User: The target is UPF0147 protein ENF51_00280, or possibly one domain of it: MRKVVEKVVKLLEEVINDRTVPRNIREAVRRAKECLMEEGKDLAVRADEAIQILEEVSSDLNLPIYTRTQIWNAISMLEEAQNI

The starting antibody Fv is: VH: EVQLQESGPSLVKPSQTLSLTCSVTGDSVTSQVRSWIRKFPGNKLEYMGYINYRGTTSYHPSLKSRISITRDTSKNQHYLQLSSVTTEDTATYYCANNLGDYWGEGTLVTVSA VL: DIVLTQSPATLSVTPGDSVSLSCRASQSVGRYLHWYQQKSHESPRLLIKYASTRESGIPSRFSGSGSGTDFTLSINSVETEDFGMYFCQQLNSLPLTFGGGTKLEIK

Here is the predicted structure of the unmutated complex.
């Protein structure tokens, strides 16, 4: 779980720092990252909260396709870690 | 370490269906978007399509009527099917992570009578 | 479809030379352009993503620049292992497209 969270956080940081991504999307991805890093909750709960935010982000038609695939990959890694 | 390996026939007759397998090791097949890309004689590359973590696909418009990308999570594989092939489908076929971050070894498929 | 035009088609150099390879897009792709190297009998290898971010393990002599429609891959002091094909790919919009490639060969 924690190694998966580290990979996902690094991937989300790439999106947050990409100024060609619309500001509202970067802010939403930042919120998902913050959920993953909140130490006061169980890691599986943090992952679930982040997944909900990221699924909404991934449906935005204004995303460049590469950014959308980064979000999809983040969701998938978190979901698989929860189901093991 | 993630590895990708294409497999399937090297010779297919016109009008048949080309079927290729990409075997993924070191990673779950659903953890990344999985792509198929082909390289024609003369170094022309064509992005064929992808399958995402939910199984949703996107295909190149010129292939949309003939292409299918699927997966089997229990075997950790994804597949390319291309129907009604012609000699113009002769190419080296690659599976790739994401949209091209890492490519398999590739497999040459020749379409010939 | 977004057309990527790579120039020159062939670039003949002596090891130690510094070179620049061009990729031009028919419409803006922002920074969503990747560069690949393909040596003989090998699969393509990602060199540069987001126009300018070097992939892990890629030597520092490779660098990328540009945004929008005009992109450059630079190789400072070409080494013998650098000869081969170089492709650009746009990842902004579907269908994803590649350039026609530049062959880097020994003079």
């Amino acid at each position: 779980m924690r190694k998966v969270v580290e990979k996902v956080v690094k991937l989300l940081e790439e999106v947050i720092n990409d100024r060609t991504v619309p500001r509202n999307i970067r802010e939403a991805v930042r919120r998902a990252k913050e959920c993953l890093m909140e130490e006061g909750k169980d890691l599986a709960v943090r992952a679930d909260e982040a997944i909900q935010i990221l699924e909404e982000v991934s449906s935005d038609l204004n995303l460049p396709i590469y950014t959308r695939t980064q979000i999809w990959n983040a969701i998938s890694m978190l979901e698989e870690a929860q189901n093991i | 370490e993630v590895q990708l390996q294409e497999s399937g026939p090297s010779l297919v007759k016109p009008s048949q269906t080309l079927s290729l397998t990409c075997s993924v090791t070191g990673d779950s097949v659903t953890s990344q978007v999985r792509s198929w890309i082909r390289k024609f004689p003369g170094n022309k590359l064509e992005y064929m399509g992808y399958i995402n973590y939910r199984g949703t696909t996107s295909y190149h418009p010129s292939l949309k009527s003939r292409i299918s990308i699927t997966r089997d999570t229990s075997k950790n594989q994804h597949y390319l099917q291309l129907s009604s092939v012609t000699t113009e489908d002769t190419a080296t076929y690659y599976c790739a992570n994401n949209l091209g971050d890492y490519w398999g070894e590739g497999t040459l498929v020749t379409v010939s009578a | 479809d977004i057309v990527l035009t790579q120039s020159p088609a062939t670039l003949s150099v002596t090891p130690g030379d510094s070179v620049s390879l061009s990729c031009r897009a028919s419409q803006s792709v922002g920074r969503y352009l990747h560069w690949y190297q393909q040596k003989s009998h090998e699969s393509p290898r990602l060199l540069i993503k987001y126009a300018s971010t070097r992939e892990s393990g890629i030597p520092s002599r490779f660098s990328g620049s540009g945004s929008g429609t005009d992109f450059t891959l630079s190789i400072n002091s070409v080494e013998t292992e650098d000869f081969g094909m170089y492709f650009c790919q746009q990842l902004n919009s579907l269908p994803l497209t590649f350039g026609g490639g530049t062959k880097l060969e020994i003079k």

Where do they meet?

Model: On a mostly helical surface. Target I65, Y66, T69, W72 and N73 form the core, bordered by T20, S76 and the acidic E14, D18, E55, E79 and E80. Numbering is sequential along each chain, and binder residues are marked heavy or light. All structures and outcomes here are computed predictions, plausible but never measured.

User: What happens with light R31K and light E55F?

Model: Light R31 rests against target T20, while light E55 has no lasting contact. Predicted affinity decreases. The shorter lysine only grazes T20 and the phenylalanine finds no partner, so a little packing may be lost with nothing in return.

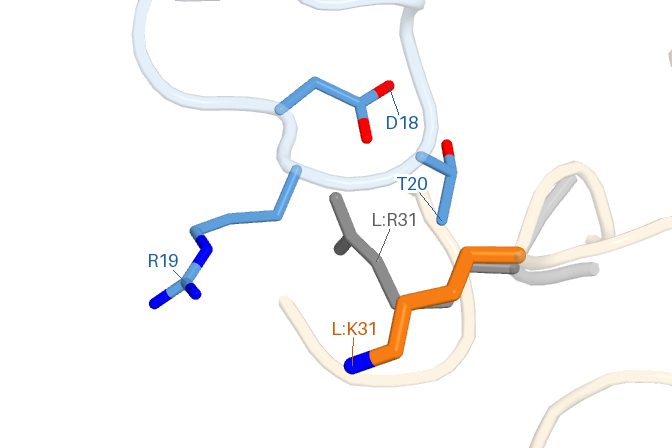
Light R31K near target D18, R19 and T20, with the old side chain gray, the new one orange and target residues blue. In every panel, a dashed line is a polar contact in that particular model; the text counts only contacts that most of the models share.

User: Heavy L99F with heavy D101Q?

Model: Heavy L99 lies against target I65, Y66 and T69, and heavy D101 brushes Y66. The modelled interaction gets much weaker. Neither new residue reaches Y66, and the rigid ring may fit less well than leucine.

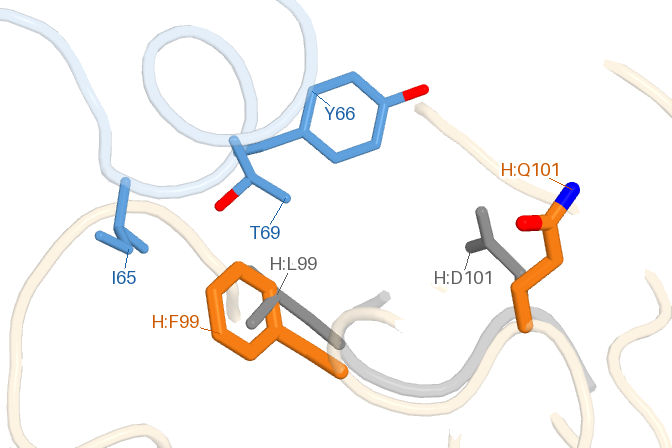
Heavy L99F and D101Q beside target I65, Y66 and T69.

User: How about light L91F and light L94F?

Model: Light L91 packs against target Y66 and shares a backbone hydrogen bond with it, and light L94 touches target I65. Computed binding goes down. That bond and the I65 contact vanish, and light Y32 loses several contacts, suggesting that the bulkier rings displace the loops.

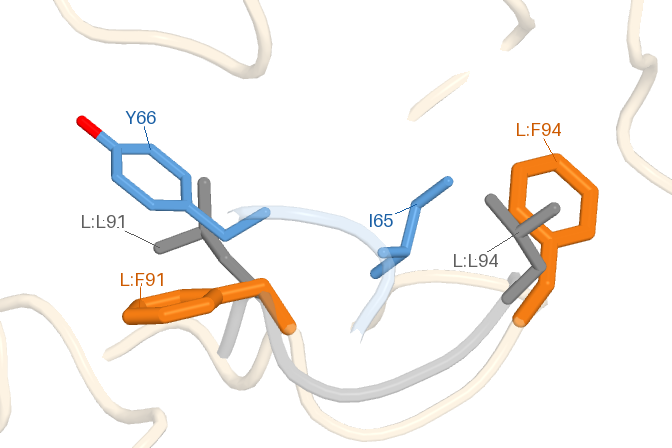
Light L91F and L94F with target I65 and Y66.

User: And heavy R34W with light R31K?

Model: Heavy R34 has no regular partner on the target, and light R31 meets target T20. This mutant is far inferior by the score, with no reliable placement on the target. Tryptophan might disturb the antibody itself, but contacts cannot show that.

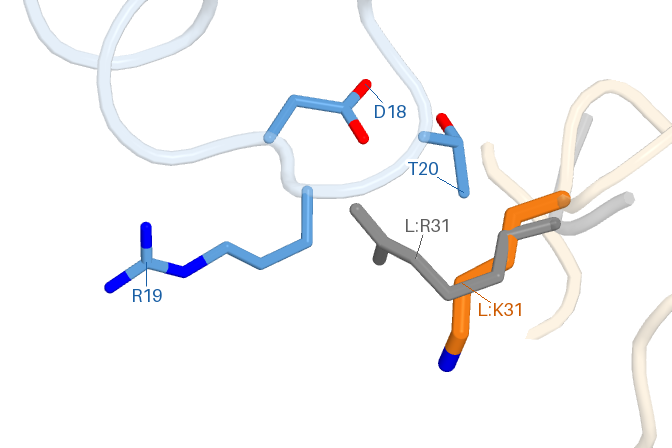
Light R31K near target D18, R19 and T20.

User: What about heavy V33T and light Y32M?

Model: Heavy V33 packs against target T69 and W72, its backbone bonding to N73. Light Y32 hydrogen-bonds to target D18, T20 and T67 and leans on P64 and Y66. Predicted affinity decreases sharply, and the binding mode becomes uncertain. Two well-connected residues change together, so either could be responsible.

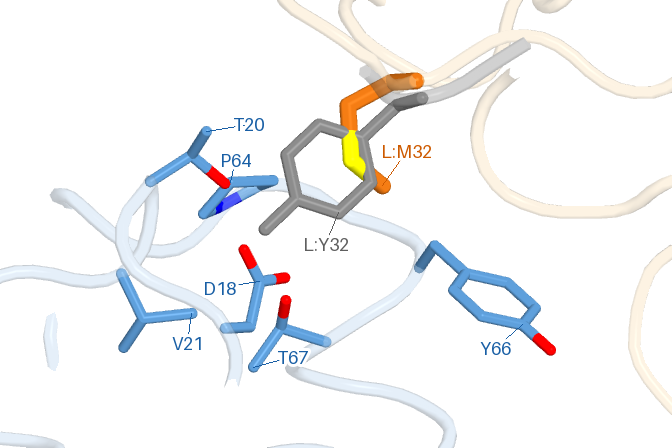
Light Y32M, overlaid on the parent's pose, with target D18, T20, V21, P64, Y66 and T67.

User: Heavy V29I and light Y50K?

Model: Heavy V29 makes no consistent contact, while light Y50 touches target Y66 and hydrogen-bonds to Q70. The modelled interaction gets stronger, and this mutant becomes the parent sequence. Lysine still lies against Y66 and adds a salt bridge to target D18. That is the likelier cause, since the isoleucine stays off the target, though neither is tested alone.

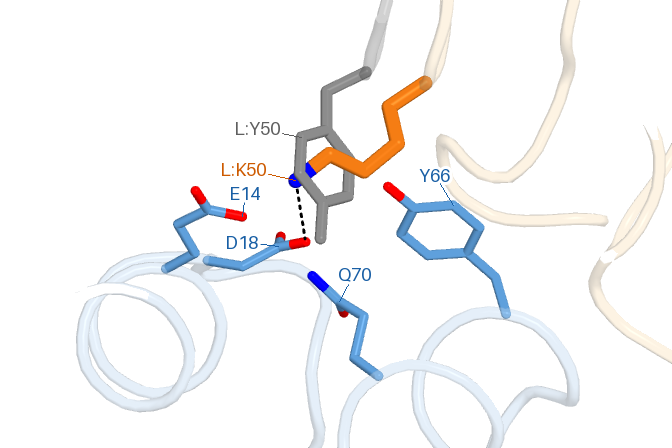
Light Y50K among target E14, D18, Y66 and Q70.

User: What do heavy Y50R and heavy Y53R do?

Model: Both tyrosines pack against target W72, and heavy Y53 also meets I75 and S76. Computed binding goes down steeply, leaving no dependable pose. Charged, flexible arginines probably replace the rings poorly on this nonpolar patch.

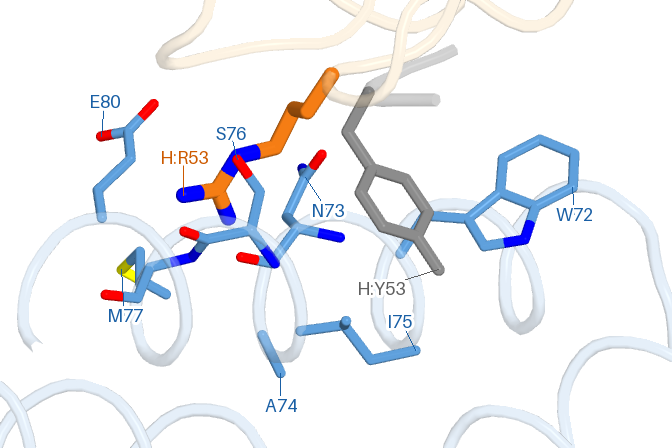
Heavy Y53R, overlaid on the parent's pose, with target W72 through M77 and E80.

User: Heavy N52V with light H34L?

Model: Heavy N52 touches target W72, and light H34 touches target Y66. The mutant is far inferior by the score. Valine keeps its contact, but leucine leaves Y66 and heavy V33 slips off W72. Weaker packing around both target rings may contribute.

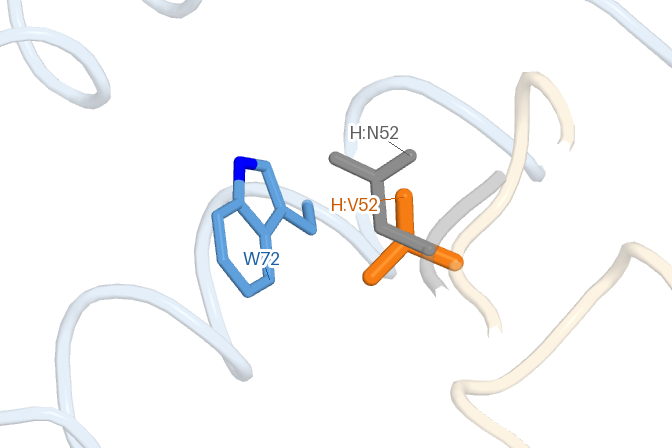
Heavy N52V against target W72.

User: Suppose we combine heavy N52F, heavy N98K and light R31L?

Model: Heavy N52 sits against target W72, heavy N98 touches T69 and hydrogen-bonds to N73, and light R31 meets T20. Predicted affinity decreases greatly. Leucine keeps T20 and phenylalanine adds N73 and S76, but both heavy N98 and heavy V33 lose their hydrogen bonds to N73. The extra bulk may crowd out this polar anchor.

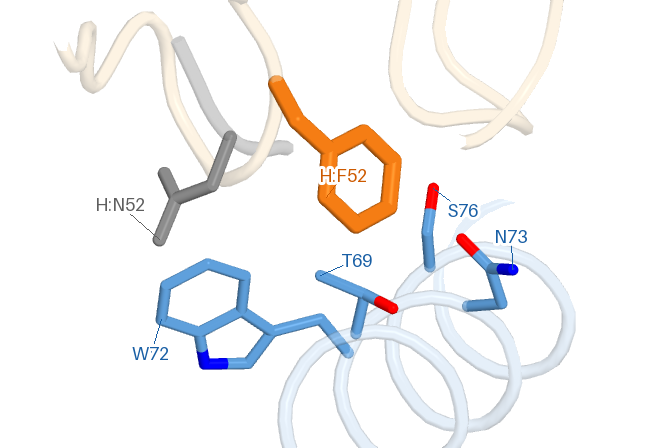
Heavy N52F with target T69, W72, N73 and S76.

User: Heavy L99F and light Y32T?

Model: In this parent, heavy L99 touches target I65, while light Y32 bonds to T20 and T67 and packs against P64 and Y66. The modelled interaction gets far weaker. Phenylalanine touches I65 and T69, and threonine retains only Y66. Either the ring's fit or the lost contacts could matter.

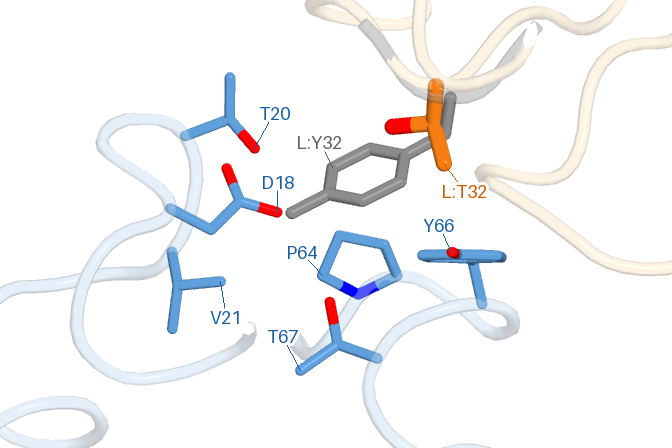
Light Y32T with target D18, T20, V21, P64, Y66 and T67.

User: What about light R31K, L33F and K50Y?

Model: Light R31 touches target T20, light L33 has no stable contact, and light K50 pairs with target D18 while lying against Y66. Computed binding goes down a long way. The T20 contact survives and phenylalanine stays off the target. Tyrosine merely rests on D18, so losing the salt bridge and Y66 packing is a plausible cost.

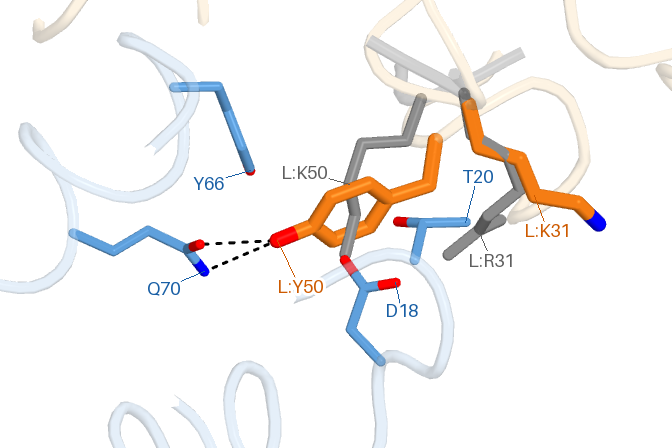
Light K50Y and R31K with target D18, T20, Y66 and Q70.

User: And heavy N98G with light R31K and K50Y?

Model: Heavy N98 engages target T69 and N73, light R31 meets T20, and light K50 holds D18 and Y66. The mutant is inferior by the score. Glycine and the new lysine lose their contacts. Tyrosine keeps Y66 and hydrogen-bonds to D18, which may not make up for the charge pair.

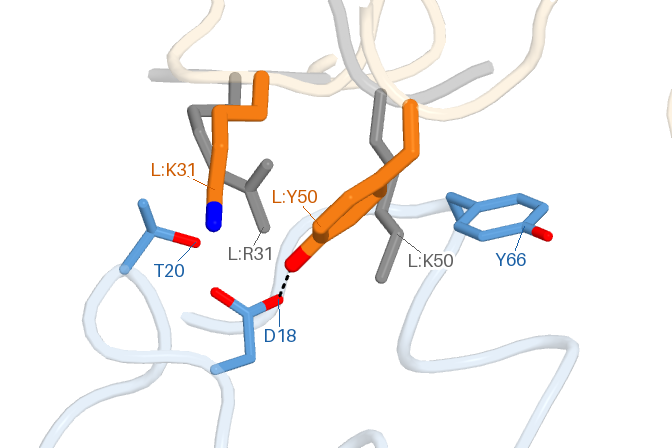
Light K50Y and R31K with target D18, T20 and Y66.

User: Heavy Y50K with heavy L99F?

Model: Heavy Y50 packs against target W72, and heavy L99 against target I65. Predicted affinity decreases steeply, and no trustworthy pose emerges. Again a positive charge replaces a ring beside W72, although the phenylalanine is equally suspect.

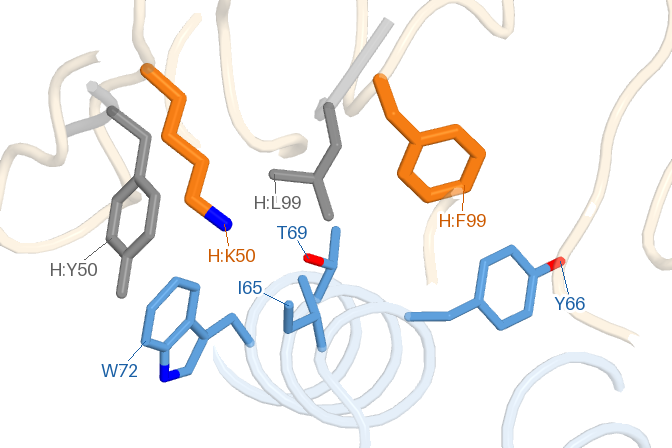
Heavy L99F and Y50K with target I65, Y66, T69 and W72.

User: How do heavy Q32L and light Y32D fare?

Model: Heavy Q32 only skims target N73, whereas light Y32 engages T20, P64, Y66 and T67. Computed binding goes up, making this the parent sequence. The contacts do not explain it: leucine still just skims N73, and aspartate gives up the tyrosine's contacts and sits near the like-charged target D18. The tyrosine is thus dispensable here.

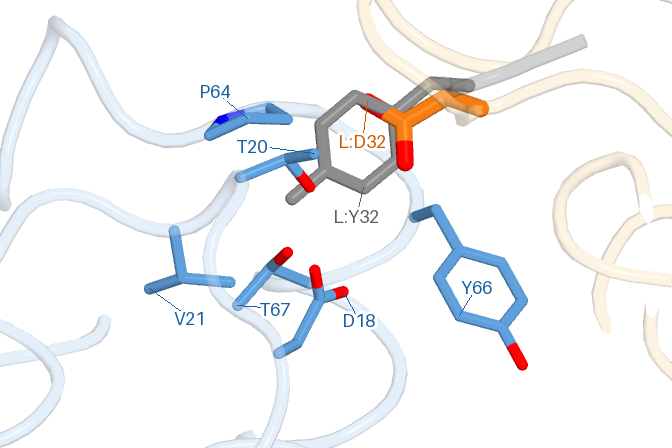
Light Y32D with target D18, T20, V21, P64, Y66 and T67.

User: Heavy T30P with light R31N and H34S?

Model: Heavy T30 hydrogen-bonds to target S76 and E80, light R31 touches T20, and light H34 touches Y66. The mutant is superior by the score and becomes the parent sequence. Asparagine keeps T20, while proline and serine make no lasting contact. However, heavy I29 now packs against target M77 and E80, and heavy S31 bonds to S76. Proline may reshape that loop favorably, though its effect is not isolated.

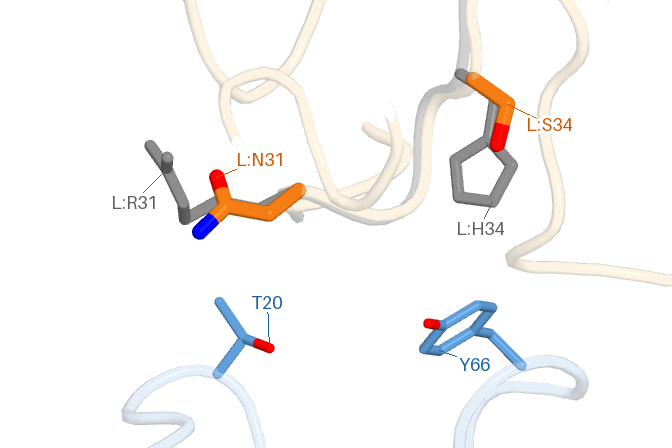
Light R31N and H34S with target T20 and Y66.

User: What about heavy N98D and light L96E?

Model: Heavy N98 hydrogen-bonds to target T69 and N73, and light L96 packs against target I65. Predicted affinity is essentially unchanged, so the parent sequence stays. Aspartate keeps only T69 and glutamate scarcely reaches I65. New contacts from heavy L32 to target S76, and from heavy L99 to Y66 and Q70, may compensate.

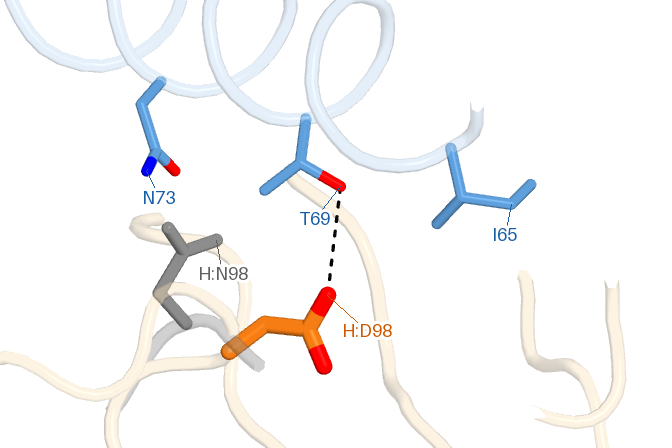
Heavy N98D with target I65, T69 and N73.

User: Which design comes out best overall?

Model: It carries heavy V29I, T30P and Q32L with light R31N, Y32D, H34S and Y50K. Its modelled interaction is much stronger than the starting one, and the pose is predicted with confidence: VH: EVQLQESGPSLVKPSQTLSLTCSVTGDSIPSLVRSWIRKFPGNKLEYMGYINYRGTTSYHPSLKSRISITRDTSKNQHYLQLSSVTTEDTATYYCANNLGDYWGEGTLVTVSA VL: DIVLTQSPATLSVTPGDSVSLSCRASQSVGNDLSWYQQKSHESPRLLIKKASTRESGIPSRFSGSGSGTDFTLSINSVETEDFGMYFCQQLNSLPLTFGGGTKLEIK

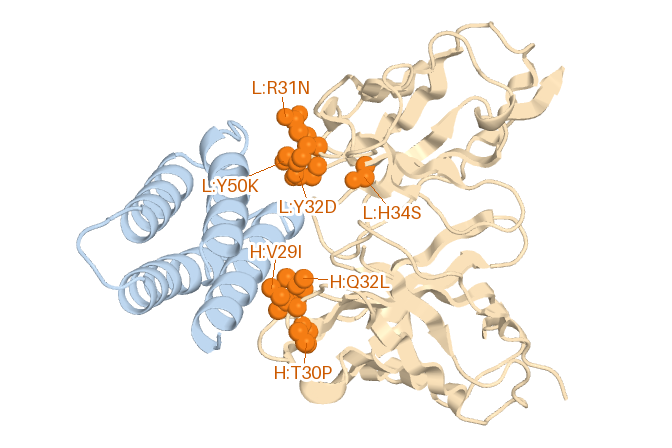
The whole final complex, with the target pale blue, the binder pale orange and side chains that differ from the start as orange spheres.

User: So what does this target want from a binder?

Model: The predictions favor tyrosines at heavy 50 and 53 around target W72, and compact side chains at heavy V33 and N52. Aliphatic residues suit the nonpolar patches: heavy I29 and L32 on target M77, heavy L99 on T69, and light L91, L94 and L96 on Y66 and I65.

Hydrogen bonds anchor this packing, from heavy S31 to target S76, heavy N98 to T69 and N73, and the backbones of heavy V33, light L91 and light N92 to N73, Y66 and I65. Positive charge fits at the acidic rim, where light K50 pairs with target D18 and heavy R54 with target E55.

The predictions disfavor positive charges replacing the tyrosines beside target W72, phenylalanine at heavy 52 or 99 or light 91 or 94, lysine at light 31, and giving up light K50. Every substitution came with others, so these preferences remain inferences.